Side-chain swaps in a minibinder against D-xylose 1-dehydrogenase

The binder covers a surface of D-xylose 1-dehydrogenase made largely of loops, with adjoining helices. This surface offers exposed backbone, nonpolar patches and several charged side chains. The 65-residue minibinder meets it with its strands, loops and C-terminal helix.

Target sequence: MRNLFSVEGKVALVTGGSRGIGEMIARGYVENGAKVYVSSRKADVCDRVAEELSQYGTCISLPFDLSNMAGIVGLAGALAERESKLDILVNNAGATWGAPIDEYPEDGWDKTVDLNVKSIFFLTQKLLPQLRAAATHEEPSRVINIASVNGIEPPSLETYAYSTSKAGCIMLTRHLAKRLAPEHILVNAIAPGPFQSHMMAATLAQAGDAIAKANPRGRIGTPEDIAGVAIFLASRASAYTTGTVVPCDGGSAEF

Starting binder: MIRILRLFINGEDYTFTVDTEERRVTIAVRDADDPRKDVFTQRVPDSPDAADDLVVELVAHFDMQ

Computed backbone of the complex, before any changes:
């Protein structure tokens, strides 16, 4: 049993791939020999990140705004022009909105739900031809949805559309997994906690310490922590795993 | 009293405005196309340290993105 965790030679698309958790996952796939397309709304940022990741392998920018159907169709079309097969789809693009319950605006609600739930379903739908073309009984294709611990446990923050959308992402993961398993397309989710990112050290040092102390593991997540879960879910090691939600949060959601 | 925190979290520039008199934290996400567009507002509970605790929770929230 060698190379159980290999993604080498696989074709991946990572939405929201130009920052944060999406960039961490995209880097993990590039460094491990996958051909990775990153997508995000701002073309200059998306192009720059793809250029940076190209130092470690193959990374290509496909900048699109997934907040509406035109961007979703555009991204799927751009990928279809370049690839007949898609082994890995990571749905990570997302938005958040918070306001007091009496002041929670409809446009904040719609922005959040459209990107965090609707876009996942329709991008997956539009990419089904490429996902099916990659799928075999022995080597399934993969859809990985990025949820949140806030979709498992209610947060203290007044982020009503966000937490609702991340719970919706979890149910959508289970439903798509059931529907697509006979076609050898696996659908799983990752529910991250807080991760080490591009924080300004001087202005955030105390907040970072408090977040780390509150976590049962005594630290926040690193790029390796999330990339490792994403590699597991995309590799031979997970070929019998579908419809599951993997918390990657140092145990914060279980407490 | 109004305290302004300018934070770079996960590749985005945020301005946190902490108003202890109105008991409110407001967050603006800078967007070159509309610099006032993405207002995120949270009420501060009436308790000691509530504003600082809320800022920590908000940083954690945006860091999960």
């Amino acid at each position: 049993m060698r190379n159980l965790f290999s993604v080498e030679g696989k074709v991946a698309l990572v939405t929201g791939g130009s920052r944060g958790i999406g960039e961490m996952i995209a880097r993990g796939y590039v460094e491990n020999g996958a051909k990775v397309y990153v997508s995000s709304r701002k073309a200059d940022v998306c192009d720059r990140v793809a250029e940076e990741l190209s130092q470690y392998g193959t990374c290509i920018s496909l900048p699109f705004d997934l907040s509406n159907m035109a961007g979703i169709v555009g991204l799927a079309g751009a990928l279809a022009e370049r690839e007949s097969k898609l082994d890995i789809l990571v749905n990570n693009a997302g938005a958040t909105w918070g306001a007091p319950i009496d002041e929670y605006p409809e446009d904040g609600w719609d922005k959040t739900v459209d990107l965090n739930v609707k876009s996942i379903f329709f991008l997956t739908q539009k990419l089904l031809p490429q996902l099916r073309a990659a799928a075999t009984h022995e080597e399934p294709s993969r859809v990985i949805n990025i949820a949140s611990v806030n979709g498992i446990e209610p947060p203290s923050l007044e982020t009503y559309a966000y937490s609702t959308s991340k719970a919706g992402c979890i149910m959508l993961t289970r439903h798509l997994a059931k529907r697509l398993a006979p076609e050898h397309i696996l659908v799983n989710a990752i529910a991250p906690g807080p991760f080490q990112s591009h924080m300004m050290a001087a202005t955030l040092a105390q907040a970072g310490d408090a977040i780390a102390k509150a976590n049962p593991r005594g630290r926040i997540g690193t790029p390796e922590d999330i990339a490792g879960v994403a590699i597991f879910l995309a590799s031979r090691a997970s070929a019998y795993t579908t419809g599951t939600v993997v918390p990657c949060d140092g145990g914060s959601a279980e407490f | 009293m109004i305290r302004i925190l300018r934070l770079f979290i996960n590749g985005e520039d945020y301005t946190f405005t902490v108003d202890t008199e109105e008991r409110r934290v407001t967050i603006a996400v800078r967007d070159a196309d509309d610099p006032r567009k993405d207002v995120f507002t949270q009420r501060v509970p009436d308790s000691p340290d509530a504003a600082d605790d809320l800022v920590v929770e908000l940083v954690a929230h945006f860091d999960m993105q």

All structures here, and all verdicts on whether a swap strengthens, weakens or maintains binding, are computed rather than measured. Each trial alters the incumbent, the best design so far, and is compared with it.

Trial 1. D38I is predicted to be harmless. Binder D38, in a loop, forms a salt bridge with target K111, which isoleucine cannot do. The level result suggests that the bridge is dispensable, although the variant cannot be placed reliably on the target. The starting design remains the incumbent.

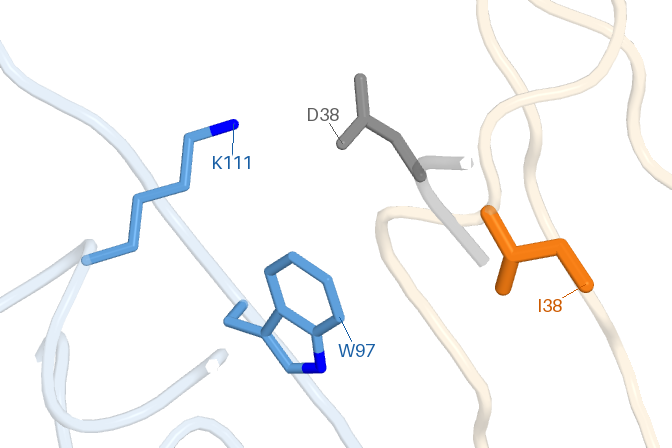
Binder swap D38I near target W97 and K111, with the old side chain gray, the new one orange and target residues blue. Only one of the repeated predictions is pictured each time, with dashes for its possible hydrogen bonds; the description keeps to bonds found in a majority of the models.

Trial 2. L7I+V56I leaves the modelled interface about as good as before. On the binder's first strand, L7 rests against target T203 and L204, while I7 reaches only L204. On the binder helix, I56 keeps the valine's contacts with target A207 and A210 and adds I211. Loss and gain may cancel, or both may be minor. Neither swap is kept.

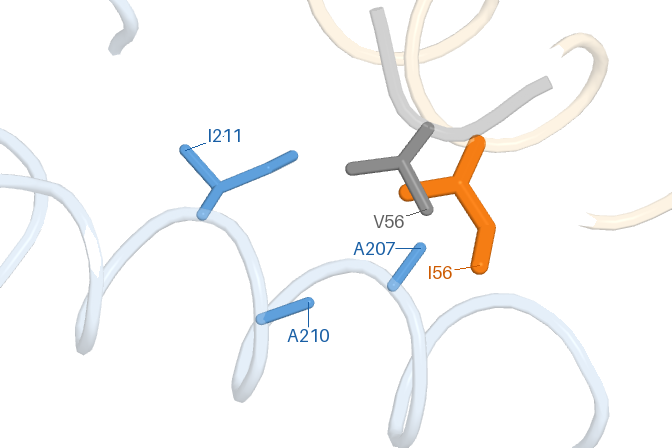
V56I beside target A207, A210 and I211.

Trial 3. F40Y underperforms in silico and is dropped. Binder F40, on the fourth strand, lies against target W97, G98 and T159. Tyrosine adds only a hydroxyl, so the site may lack room or a hydrogen-bond partner for that polar tip. With no dependable model of the bound variant, this remains an inference.

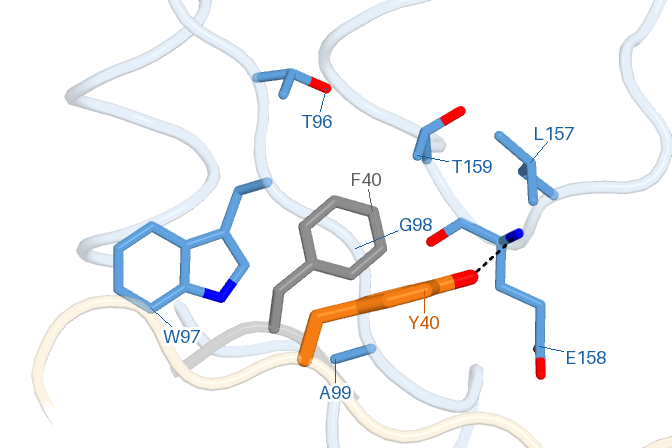
F40Y among target T96 to A99 and L157 to T159.

Trial 4. Q42H+E57S is computed to be unfavorable, and the incumbent stands. Binder Q42, on the fourth strand, touches target L157 and E158 and hydrogen-bonds to the E158 backbone. From the helix, binder E57 hydrogen-bonds to target S156 and also leans on L157. The new contacts are uncertain. Histidine has a different hydrogen-bonding geometry and serine a shorter reach, so either could loosen the hold on this loop.

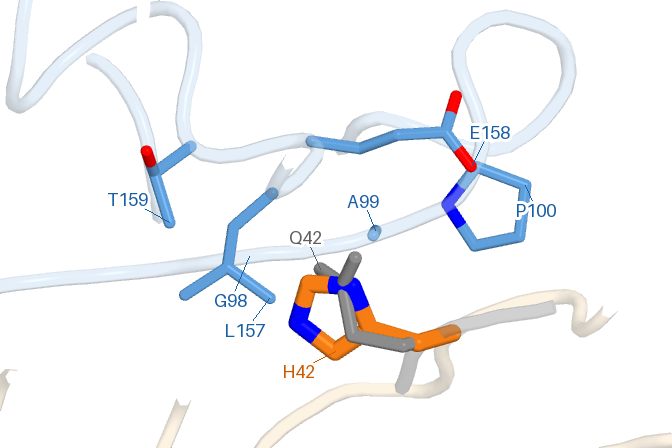
Q42H near target L157, E158 and T159, with the variant overlaid on the earlier design's pose.

Trial 5. With V56F+H61S, the modelled interface deteriorates. Binder H61 hydrogen-bonds to target T96 and nestles among T96, L157 and Y162, a space serine probably cannot fill. Phenylalanine may also be too bulky where binder V56 meets target A207 and A210. The variant's placement is unresolved and the two effects cannot be separated, and neither swap is retained.

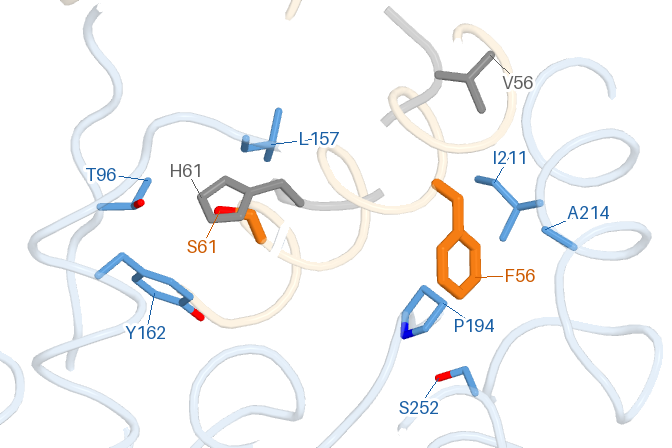
H61S and V56F with target T96, L157, Y162, P194 and I211.

Trial 6. F40D+A60K is predicted to be harmful and is set aside. Both swaps put charge where the incumbent uses nonpolar side chains: binder F40 against target W97, G98 and T159, and binder A60 against target I211. Stripping water from either charge could be costly, but no trustworthy structure shows which matters more.

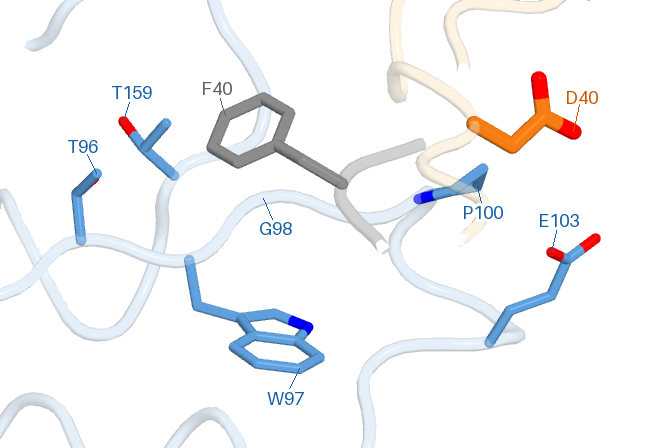
F40D near target W97, G98 and T159, with the variant superposed on the earlier design's pose.

Trial 7. The loop swaps N10L+D31E underperform in silico, leaving the incumbent unchanged. Binder N10 makes a backbone hydrogen bond with target R19, and binder D31 forms salt bridges with target R41 and K42. Leucine retains the backbone and glutamate the charge, so these contacts do not readily explain the result, and the new ones cannot be assigned.

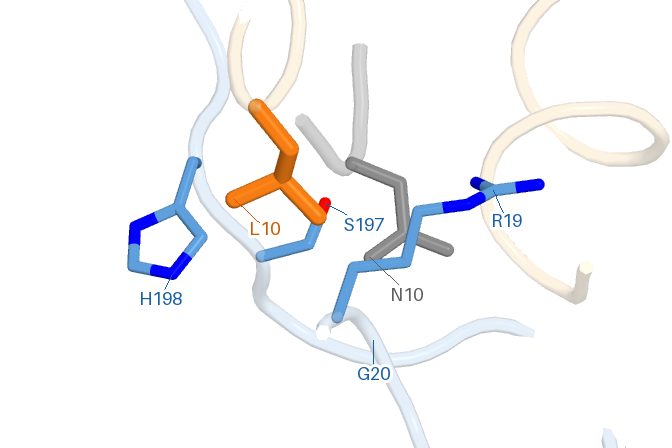
N10L near target R19, G20, S197 and H198, with the variant set onto the earlier design's pose.

Trial 8. I9Q+F40S is computed to be unfavorable and is not kept. Binder I9, on the first strand, only grazes target H198, whereas the ring of binder F40 sits on target W97, G98 and T159. Losing that ring is a plausible cause, but glutamine could also disturb the binder's own fold. The bound arrangement is too uncertain to decide.

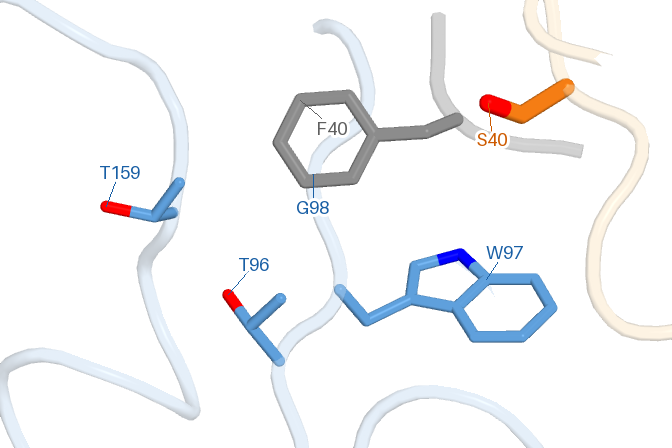
F40S near target T96, W97, G98 and T159, with the variant overlaid on the earlier design's pose.

Trial 9. With F8D, the modelled interface improves. Binder F8, on the first strand, contacts target H198 and M200, while D8 retains only M200. Elsewhere, binder D33 replaces D31 as the partner of target R41, binder R43 replaces R24 at target E103, and the bridge from binder D31 to target K42 disappears. Binder V39 gains contact with target W97. Removing the ring may let the binder settle differently, since the local contacts alone do not explain the gain. The F8D variant becomes the incumbent.

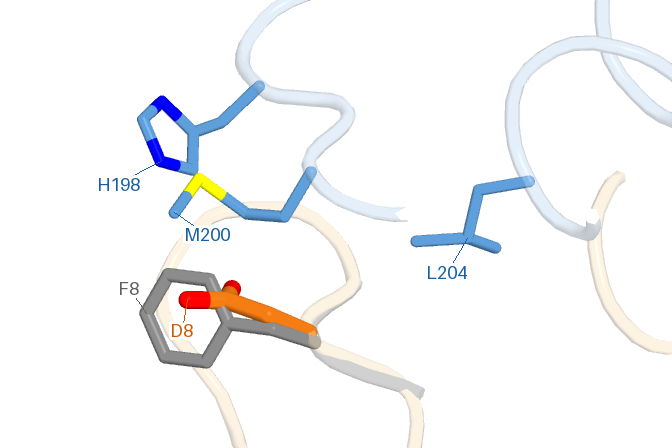
F8D beside target H198, M200 and L204.

Trial 10. F40I performs on a par with the incumbent in silico and is not adopted. Binder F40 now touches target G98, L157 and T159, and isoleucine keeps G98 and T159. Salt bridges shift, with binder R36 reaching target D107, for example, while binder V59 loses target L204. The position appears not to need an aromatic ring if it stays nonpolar.

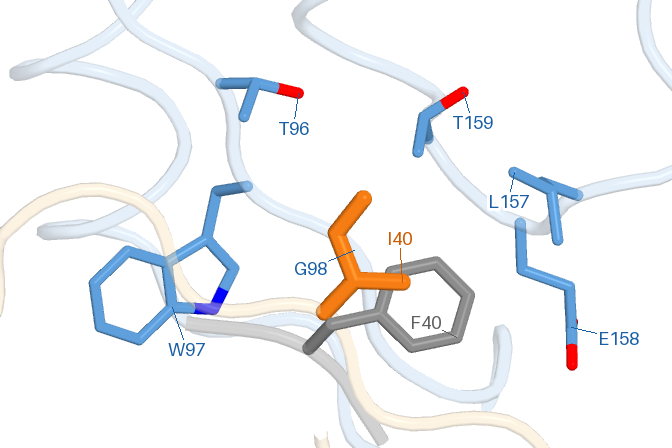
F40I with target W97, G98, L157 and T159.

Trial 11. Under E57H+H61T, the modelled interface deteriorates sharply. These binder residues sit a helical turn apart. E57 hydrogen-bonds to target S156 and touches L157, while H61 hydrogen-bonds to target T96 and fits against L157, T159 and Y162. No reliable complex emerges, but the replacements probably cannot reproduce this mix of reach and polarity. The pair is discarded.

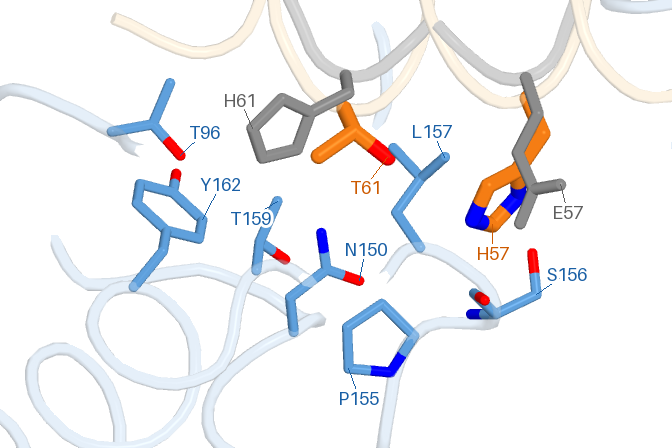
H61T and E57H with target T96, S156, L157 and Y162.

Trial 12. M64D is predicted to be very harmful and is rejected. Binder M64, at the end of the helix, lies on target G193 and P194. Although the aspartate's location is uncertain, a short, charged group seems a poor substitute for a flexible, nonpolar chain on this surface. Here the large penalty traces to a single swap.

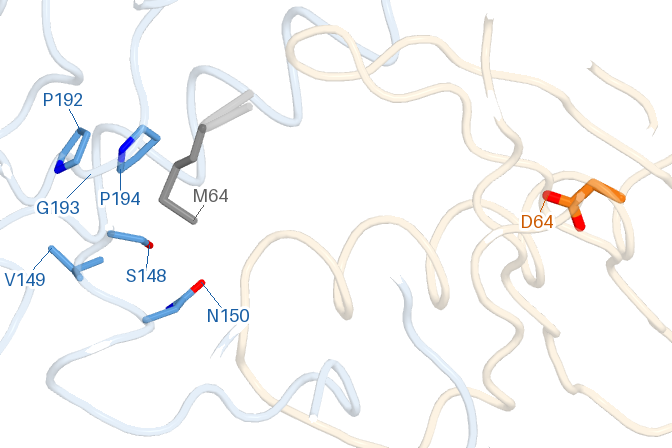
M64D near target V149, G193 and P194, with the variant superposed on the earlier design's pose.

Trial 13. E57D+F62N underperforms by a wide margin in silico, so the incumbent holds. Aspartate keeps the charge of binder E57 but may fall short of target S156. Asparagine gives up the ring that binder F62 rests on target T96. Either loss could account for the result, and the variant has no well-defined binding position.

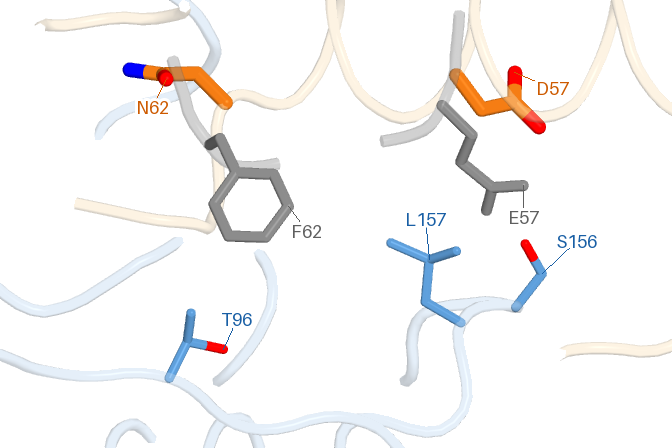
F62N and E57D near target T96, S156 and L157, with the variant set onto the earlier design's pose.

Trial 14. F62W is computed to be unfavorable and is dropped. Tryptophan is aromatic like binder F62, so aromatic character alone seems insufficient beside target T96. The larger ring system may crowd the interface or the binder itself, though its contacts cannot be established.

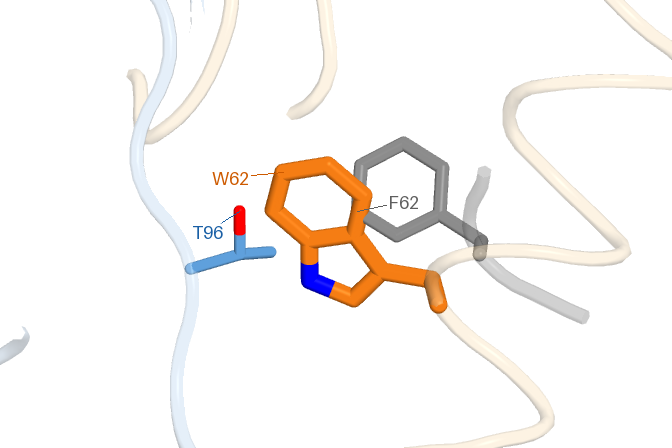
F62W beside target T96.

Trial 15. D38I+A60V outperforms the incumbent in silico. Binder residue 38 only brushes target W97 before and after. Binder V60 keeps the alanine's contact with target I211 and extends to P194, plausibly filling a nonpolar gap. Among other shifts, binder F40 regains target W97 and binder L7 loses target L204. D38I was neutral in trial 1, which points toward A60V, but that was a different background and valine is not tested alone. Both swaps are carried forward.

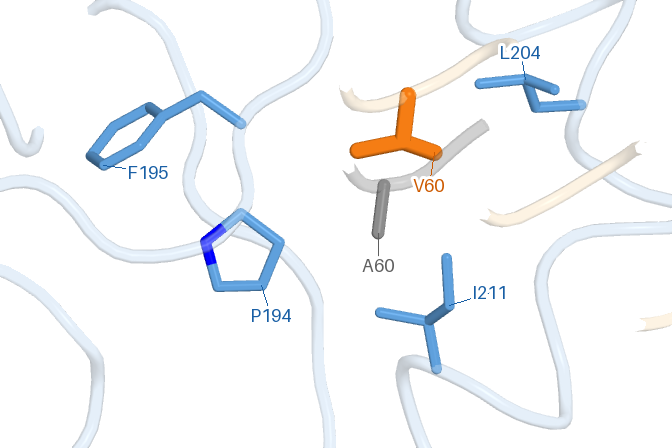
A60V with target P194, F195, L204 and I211.

Trial 16. F40I+D63S is predicted to be helpful. Binder D63, on the helix, hydrogen-bonds to target S197 and touches M200. Serine instead sits against target P194 and makes a backbone-to-backbone hydrogen bond with F195, while binder N10 gains hydrogen bonds to the target backbone at F195 and S197. Binder I40 keeps target G98 but loses W97, L157 and T159. Since F40I was neutral in trial 10, the smaller residue at 63 may drive the gain by making room, although a joint effect is possible. Both swaps enter the incumbent.

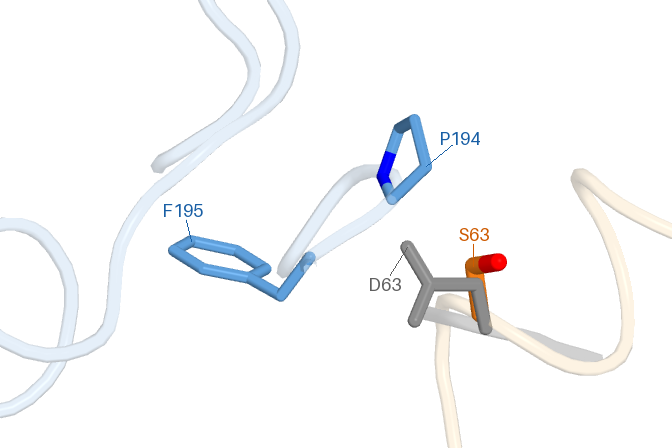
D63S near target P194 and F195, with the old binder overlaid on the new pose.

The best design overall is F8D+D38I+F40I+A60V+D63S, which far outperforms the start in silico and has a confidently modelled interface.

Final binder: MIRILRLDINGEDYTFTVDTEERRVTIAVRDADDPRKIVITQRVPDSPDAADDLVVELVVHFSMQ

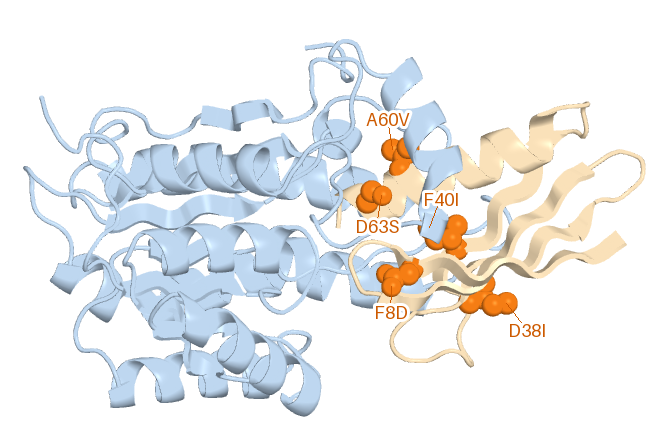
The whole final complex, with the target pale blue, the binder pale orange and side chains that differ from the start as orange spheres.

The predictions favor a binder whose helix carries much of the interface. Binder V56, V59 and V60 supply modest nonpolar side chains for the patch formed by target P194, A207, A210 and I211, while binder M64 supplies a longer one for target V149, G193 and P194. Phenylalanine is preferred at binder position 62, with a small serine beside it at 63. Binder E57 and H61, which hydrogen-bond to target S156 and T96 respectively, appear worth keeping, although the evidence for these residues and for S63 comes from paired swaps.

On the fourth strand, the models favor backbone pairing of binder V39 and T41 with target G98, phenylalanine or isoleucine at binder position 40, and binder Q42 against the target E158 backbone. Aspartate is preferred to phenylalanine at binder position 8, and binder N10 offers a polar group to the target backbone. Individual salt bridges appear exchangeable. The predictions argue against aspartate at binder position 64, tyrosine at 40 and tryptophan at 62 and, less directly, against small polar residues at 40, lysine at 60 and shorter side chains at 57 and 61.